Shaping a nanobody to an acetyltransferase from Asaia

How does a binder hold a surface where acidic side chains sit right beside greasy ones? That is the problem posed by this site on an acetyltransferase from Asaia. Its helices, strands and loops mix glutamate and aspartate with leucine, proline and phenylalanine, and covering the nonpolar groups risks stranding polar ones without water or a partner.

The target sequence: MQDALRIARISTEDCLPLRREVLWPALTEDECRVPQDPEATHLGAFVGETLVGCLSLCPIGPGLYQLRKFAVTGRCQGKGIGTQLMREAIDTCRVLGVTRLELDARSTARGFYEKFAMQPMGDLFFKGPIEHQRMALVL

The starting nanobody: QVQLVESGGGLVQAEGSLRLSCLVSGDTSGIYGAGWYRQAPGKQREFVARIWSSGITFYADSVRGRFTISKDNSKKTLYLQMGSLQPEDTAVYYCRLGQFTAYWGQGTQVTVSS

In silico complex, binder last:
Amino acid sequence: MQDALRIARISTEDCLPLRREVLWPALTEDECRVPQDPEATHLGAFVGETLVGCLSLCPIGPGLYQLRKFAVTGRCQGKGIGTQLMREAIDTCRVLGVTRLELDARSTARGFYEKFAMQPMGDLFFKGPIEHQRMALVL
Amino acid sequence: QVQLVESGGGLVQAEGSLRLSCLVSGDTSGIYGAGWYRQAPGKQREFVARIWSSGITFYADSVRGRFTISKDNSKKTLYLQMGSLQPEDTAVYYCRLGQFTAYWGQGTQVTVSS
Repeated sequence: MQDALRIARISTEDCLPLRREVLWPALTEDECRVPQDPEATHLGAFVGETLVGCLSLCPIGPGLYQLRKFAVTGRCQGKGIGTQLMREAIDTCRVLGVTRLELDARSTARGFYEKFAMQPMGDLFFKGPIEHQRMALVL
Repeated sequence: QVQLVESGGGLVQAEGSLRLSCLVSGDTSGIYGAGWYRQAPGKQREFVARIWSSGITFYADSVRGRFTISKDNSKKTLYLQMGSLQPEDTAVYYCRLGQFTAYWGQGTQVTVSS
């Protein structure tokens, strides 16, 4: 029996265990907070009672938001959870009156974001050893 | 370094009520991803209820409408209000904090007599 996927707005605190597990396993949960959290809208994906994915929509200017801290637990990757979170993120931005959504994609993930009509912009750059490309969607 | 202490269990007649408490102490910034599980004699531990910091709650079907999970962040306490208790609710009830690395309490016995 497979539990239904539910996506809902969650709090900063709800994000922390998943950020630790997926993004920053060497940090404590409290250390996974970021300065943008108080103004961000966080979305979470639940399978049953378990939070299996999250992301944060951060205002960075008039009508301009950045998607950050996109994480899906490894055991749930490849099951469409990231796709559903991304769809809900775009819908949430429309409700909030956002006109432009940006993110910094790992170069290996560009294809995933292009499925949502996100377009690359600007030059490639590095965050540590990992190459990134800014992606944008006009809403 | 995180400790969970359950209280509020006991013997109660069918159709009665109990309120369980779970005091969280130690190196944690709050109560999130918290819940209750129970284990009847000879059975596997089963999910009862969970509450997230956002207020989102989940209940096992067997307790929906009868049990209410809640929390008080200022007291670092998780609660389970149990109503309309039946003999099949007899179990050791455990408080749980966390999702991937879970902390468990030692449990509190709830016995429902017919």

Every structure and outcome here comes from computer prediction, and none from a bench measurement. Residues are numbered sequentially along each chain, without an antibody numbering scheme. Each mutant is built on the best design so far, the incumbent, and compared with it.

What happens if we change the binder's Ser53 to Asp and Thr57 to Tyr? In CDR2, Ser53 hydrogen bonds to target Ser11 and, through its backbone, to Asp14, while Thr57 grazes target Arg6.

Result: The mutant ranks worse, with no reliable binding position. Aspartate may be repelled by target Glu13 and Asp14, though the tyrosine could also contribute.

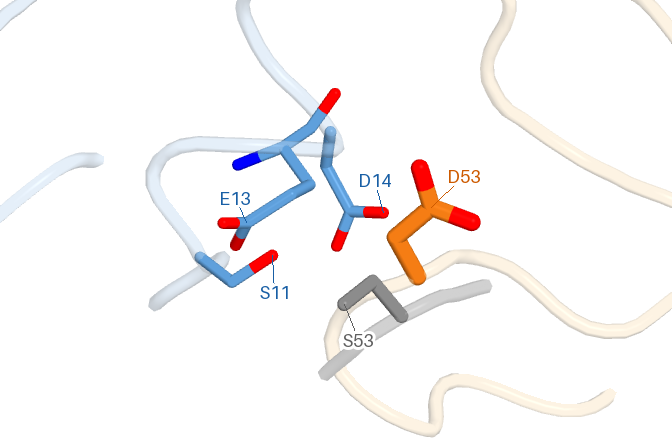
Ser53 to Asp, overlaid on the incumbent's pose near target Ser11, Glu13 and Asp14, with the old side chain gray, the new orange and the target blue. Throughout, dashed lines are the polar contacts of just the one model drawn; the discussion ignores those that don't recur across predictions.

What about Phe100 to His? This CDR3 phenylalanine rests against Pro17, Leu18 and Glu21 on a target helix.

Result: It ranks worse, and its placement becomes uncertain. The smaller, more polar ring probably suits proline and leucine less well.

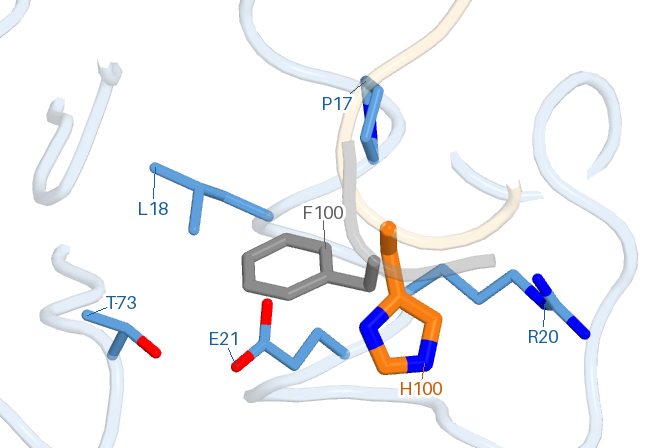
Phe100 to His, with target Pro17, Leu18, Arg20, Glu21 and Thr73.

How do Tyr32 to Leu and Phe58 to Trp fare together? Tyr32, in CDR1, touches target Glu13, Pro17 and Glu29, hydrogen bonding to Glu29. Phe58, in CDR2, lies against target Phe46, Gly48 and Glu49.

Result: The pair ranks far worse and yields no trustworthy pose. Leucine cannot make tyrosine's hydrogen bond and tryptophan may be too bulky, but we cannot separate their effects.

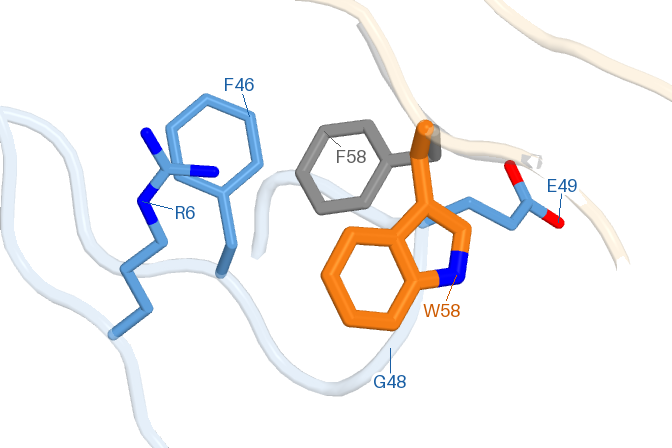
Phe58 to Trp, overlaid on the incumbent's pose, with target Arg6, Phe46, Gly48 and Glu49.

What does Ser54 to Arg do? This CDR2 serine touches target Ile10 and hydrogen bonds to Asp14 through both side chain and backbone.

Result: The ranking is worse and the docking uncertain. Although arginine complements aspartate in charge, it probably cannot reproduce the close fit of a short hydroxyl side chain.

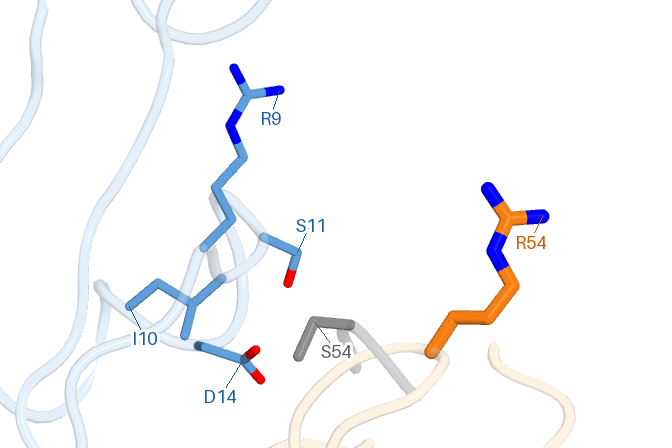
Ser54 to Arg, with target Arg9, Ile10, Ser11 and Asp14.

Suppose we combine Ser53 to Arg with Phe100 to Met? The serine bonds to target Ser11 and Asp14, and the phenylalanine covers target Pro17, Leu18 and Glu21.

Result: This mutant ranks worse, without a dependable pose. Arginine may crowd the loop, or flexible methionine may pack less well than a flat ring.

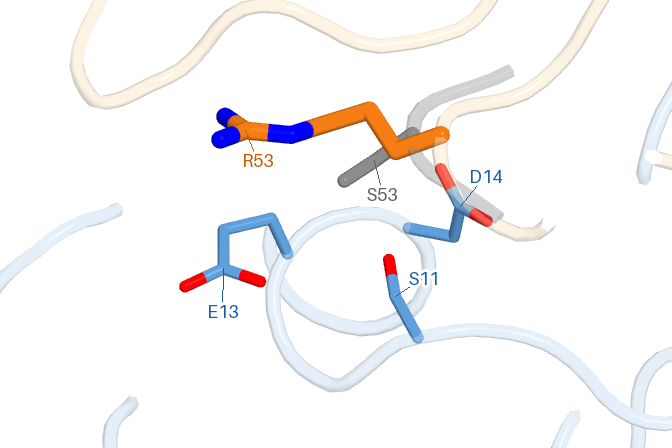
Ser53 to Arg, with target Ser11, Glu13 and Asp14.

What follows from Gln99 to Leu? The CDR3 glutamine touches target Thr50 and hydrogen bonds to the backbone of Leu51.

Result: Leucine ranks worse, and the complex is no longer well defined. Having no amide, it likely leaves that backbone group without its partner.

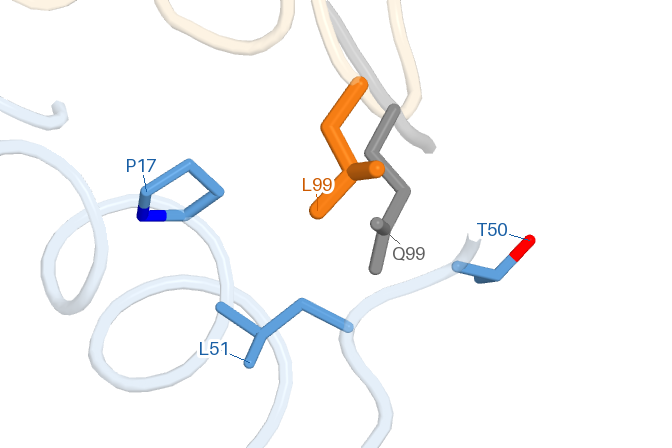
Gln99 to Leu, with target Pro17, Thr50 and Leu51.

How about Phe58 to His with Phe100 to Trp? The first ring meets target Phe46, Gly48 and Glu49, the second target Pro17, Leu18 and Glu21.

Result: They rank worse, and no pose is convincing. Both positions stay aromatic, so ring size or polarity seems to matter at one or both.

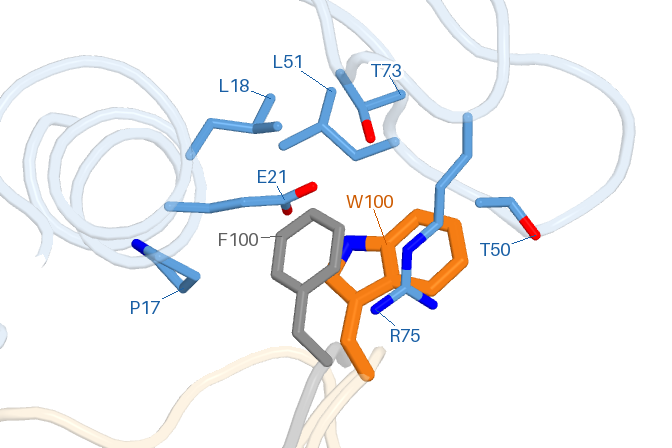
Phe100 to Trp, with target Pro17, Leu18, Glu21, Thr50, Leu51, Thr73 and Arg75.

What if Ser53 to Arg joins Gln99 to Leu? The original residues hydrogen bond to target Ser11 and Asp14, and to the target Leu51 backbone, respectively.

Result: The combination ranks far worse and has no settled position. The drop exceeds that for Leu99 alone, suggesting that Arg53 adds a cost of its own.

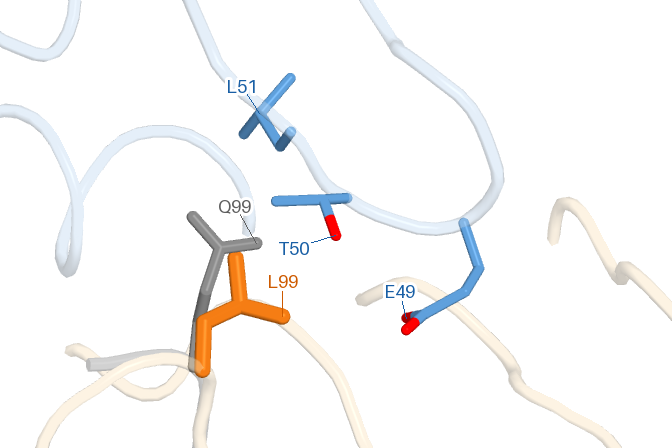
Gln99 to Leu, overlaid on the incumbent's pose, with target Glu49, Thr50 and Leu51.

What does Trp52 to Tyr do? This CDR2 tryptophan sits against target Asp14, Phe46 and Leu51.

Result: Tyrosine ranks far better, and this mutant becomes the incumbent. Tyr52 keeps those contacts and adds hydrogen bonds to the backbone of target Glu49 and Leu51. The likely advantage is that its ring covers nonpolar surface while its hydroxyl satisfies the adjoining backbone. The gain comes even though binder Arg50 loses its salt bridge to target Glu49 and binder Gln99 its contact with target Thr50.

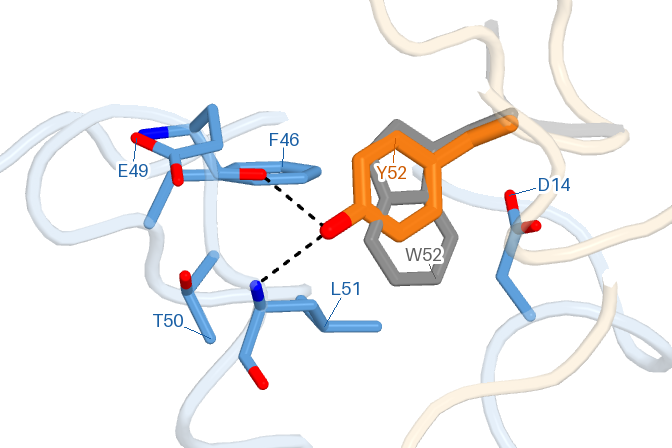
Trp52 to Tyr, with target Asp14, Phe46, Glu49, Thr50 and Leu51.

With Tyr52 in place, how do Arg50 to Asp and Ile56 to Thr fare? In CDR2, Arg50 leans on target Glu49 and Ile56 on target Phe46.

Result: The mutant ranks far worse and cannot be placed reliably. Aspartate would bring like charges together, and threonine offers the phenylalanine less nonpolar surface. Either could be responsible.

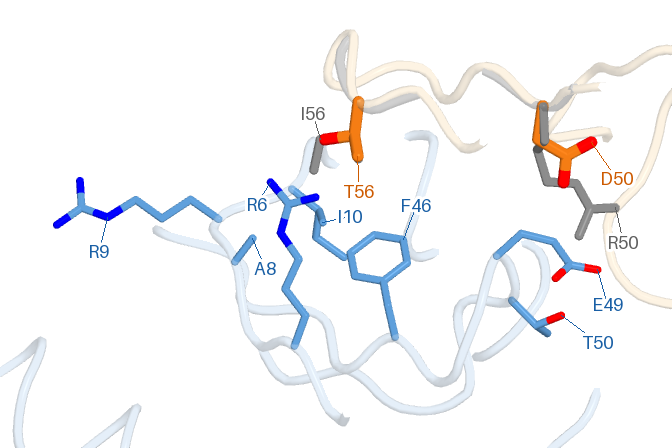
Arg50 to Asp and Ile56 to Thr, overlaid on the incumbent's pose, with target Arg6, Ala8, Arg9, Ile10, Phe46, Glu49 and Thr50.

What about Ser54 to Gly with Phe58 to Ser? Ser54 meets target Ile10 and bonds to Asp14, while Phe58 covers target Phe46, Gly48 and Glu49.

Result: The ranking is far worse, with the pose in doubt. Removing both a hydroxyl and a ring plausibly costs hydrogen bonding and packing, in unknown shares.

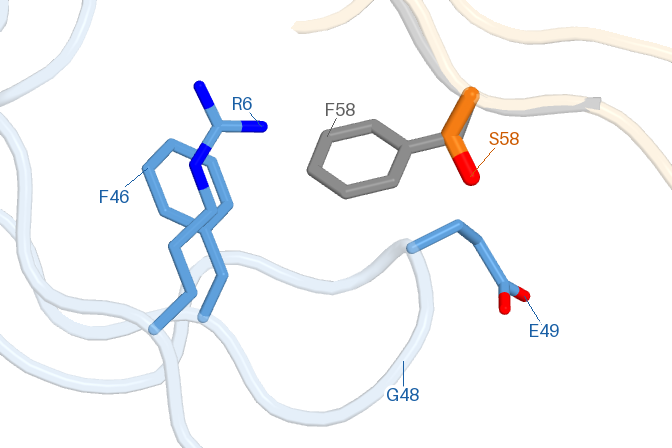
Phe58 to Ser, overlaid on the incumbent's pose, with target Arg6, Phe46, Gly48 and Glu49.

And Ser29 to Ile with Ser54 to Asp? Ser29, in CDR1, touches target Asp30, and Ser54 bonds to target Asp14.

Result: These rank far worse, leaving no credible pose. Asp54 would face another carboxylate, and Ile29 would put hydrocarbon beside a charge, but neither is tested alone.

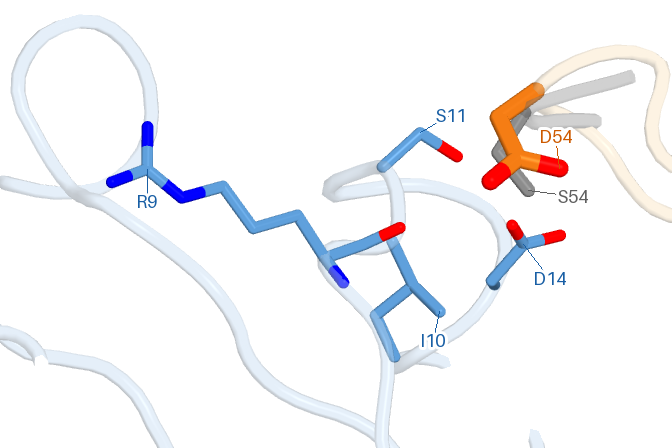
Ser54 to Asp, overlaid on the incumbent's pose, with target Arg9, Ile10, Ser11 and Asp14.

How does Ser53 to Arg fare alongside Phe58 to Tyr? The serine still bonds to target Ser11 and Asp14, and the ring still lies on target Phe46, Gly48 and Glu49.

Result: Far worse is the ranking, and the placement is unreliable. Arg53 has appeared only in mutants that rank worse, so we cannot assume the added hydroxyl at 58 is the cause.

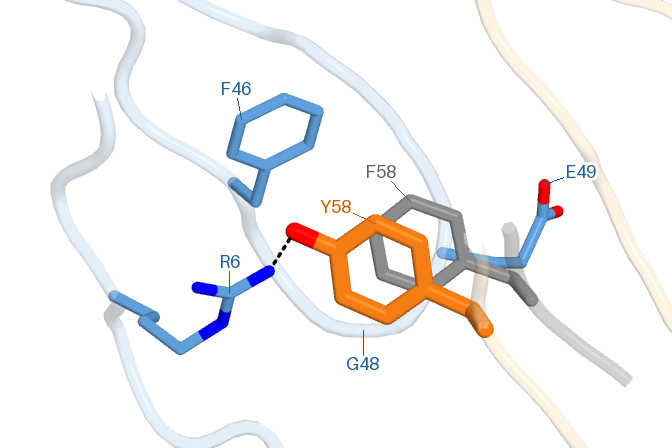
Phe58 to Tyr, with target Arg6, Phe46, Gly48 and Glu49.

What comes of Gly33 to Pro with Ser53 to Ala? Gly33, in CDR1, has no lasting contact with the target, whereas Ser53 has its bonds to target Ser11 and Asp14.

Result: The pair ranks better and is carried forward as the incumbent. Ala53 gives up the bond to Ser11, keeps the backbone bond to Asp14 and nestles against target Glu13. Pro33 still makes no regular contact. Elsewhere, binder Arg50 gains a hydrogen bond to target Thr50, and binder Tyr32 leaves target Pro17. Proline may stiffen CDR1, and position 53 may need smallness more than a hydroxyl, but neither mutation can take the credit alone.

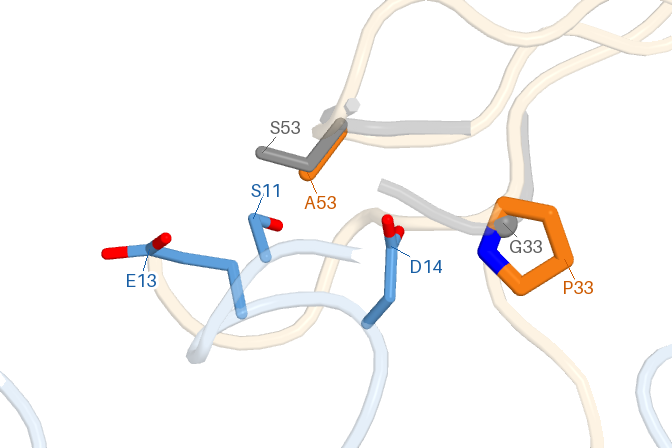
Ser53 to Ala and Gly33 to Pro, with target Ser11, Glu13 and Asp14.

On this background, what do Tyr52 to Trp and Gln99 to Leu do? Tyr52 touches target Asp14, Phe46 and Leu51 and bonds to the backbone of Glu49 and Leu51. Gln99 also bonds to that Leu51 backbone.

Result: The mutant ranks far worse. Trp52 contacts target Asp14, Phe46, Thr50 and Leu51, and Leu99 reaches target Pro17, but their predecessors' hydrogen bonds are gone. Binder Arg50 also loses its bond to target Thr50, and binder Phe100 its contact with target Thr73. As the earlier single mutants suggest, packing probably cannot replace bonds to this stretch of backbone.

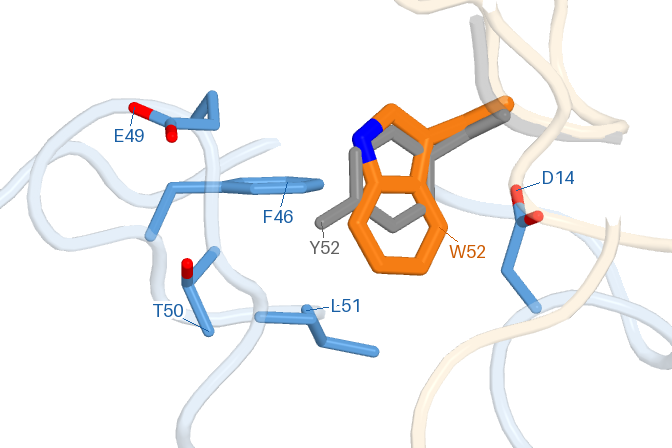
Tyr52 to Trp, with target Asp14, Phe46, Glu49, Thr50 and Leu51.

What about Tyr52 to Asp with Phe58 to Tyr? Both original rings touch target Phe46, with Tyr52 also meeting Asp14 and bonding to the target backbone, and Phe58 meeting Gly48 and Glu49.

Result: This pair ranks far worse, without a clear pose. Aspartate removes the ring and brings negative charge near target Asp14, a plausible cause, although the share of Tyr58 stays unknown.

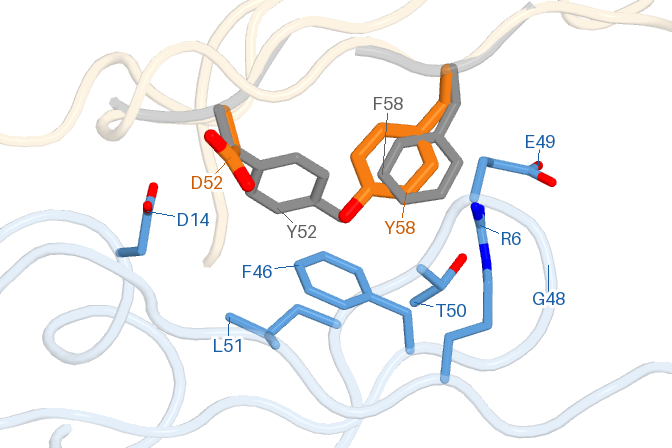
Tyr52 to Asp and Phe58 to Tyr, overlaid on the incumbent's pose, with target Arg6, Asp14, Phe46, Gly48, Glu49, Thr50 and Leu51.

The best design overall carries Gly33 to Pro, Trp52 to Tyr and Ser53 to Ala. It ranks far better than the start, and its interface is predicted with confidence.

Its sequence: QVQLVESGGGLVQAEGSLRLSCLVSGDTSGIYPAGWYRQAPGKQREFVARIYASGITFYADSVRGRFTISKDNSKKTLYLQMGSLQPEDTAVYYCRLGQFTAYWGQGTQVTVSS

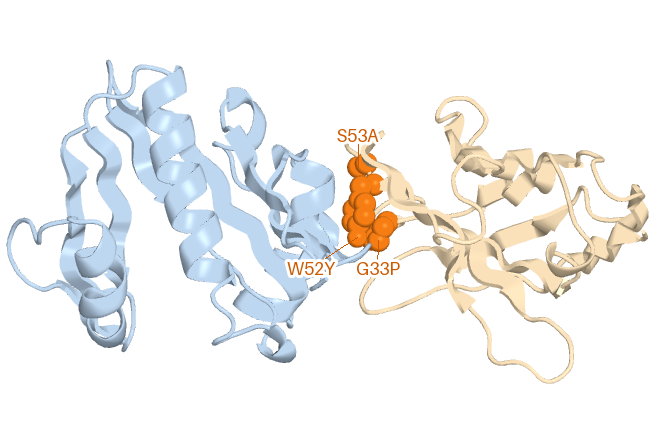
The whole final complex, with the target pale blue, the binder pale orange and the side chains that differ from the start as orange spheres.

So what does this target want? The predictions favor nonpolar packing paired with hydrogen bonds to the backbone from target Glu49 to Leu51. Binder Tyr52 supplies both and is the clearest single gain. Gln99 adds an amide for the target Leu51 backbone, and Arg50 bonds to the target Glu49 backbone and Thr50. Beside target Asp14, they favor small residues, with alanine at 53, accompanied by Pro33, and serine's hydroxyl at 54. Phe100 suits the helix at target Pro17 and Leu18. Ile56 and Phe58 cover target Phe46, and framework Phe47 meets target Glu49, although these positions are never varied alone.

The predictions argue against arginine at 54, leucine at 99 and histidine at 100. On the weaker evidence of paired mutations, they also discourage arginine at 53, replacing Phe58, and aspartate at 50, 52, 53 or 54, where it would face the target's own acids.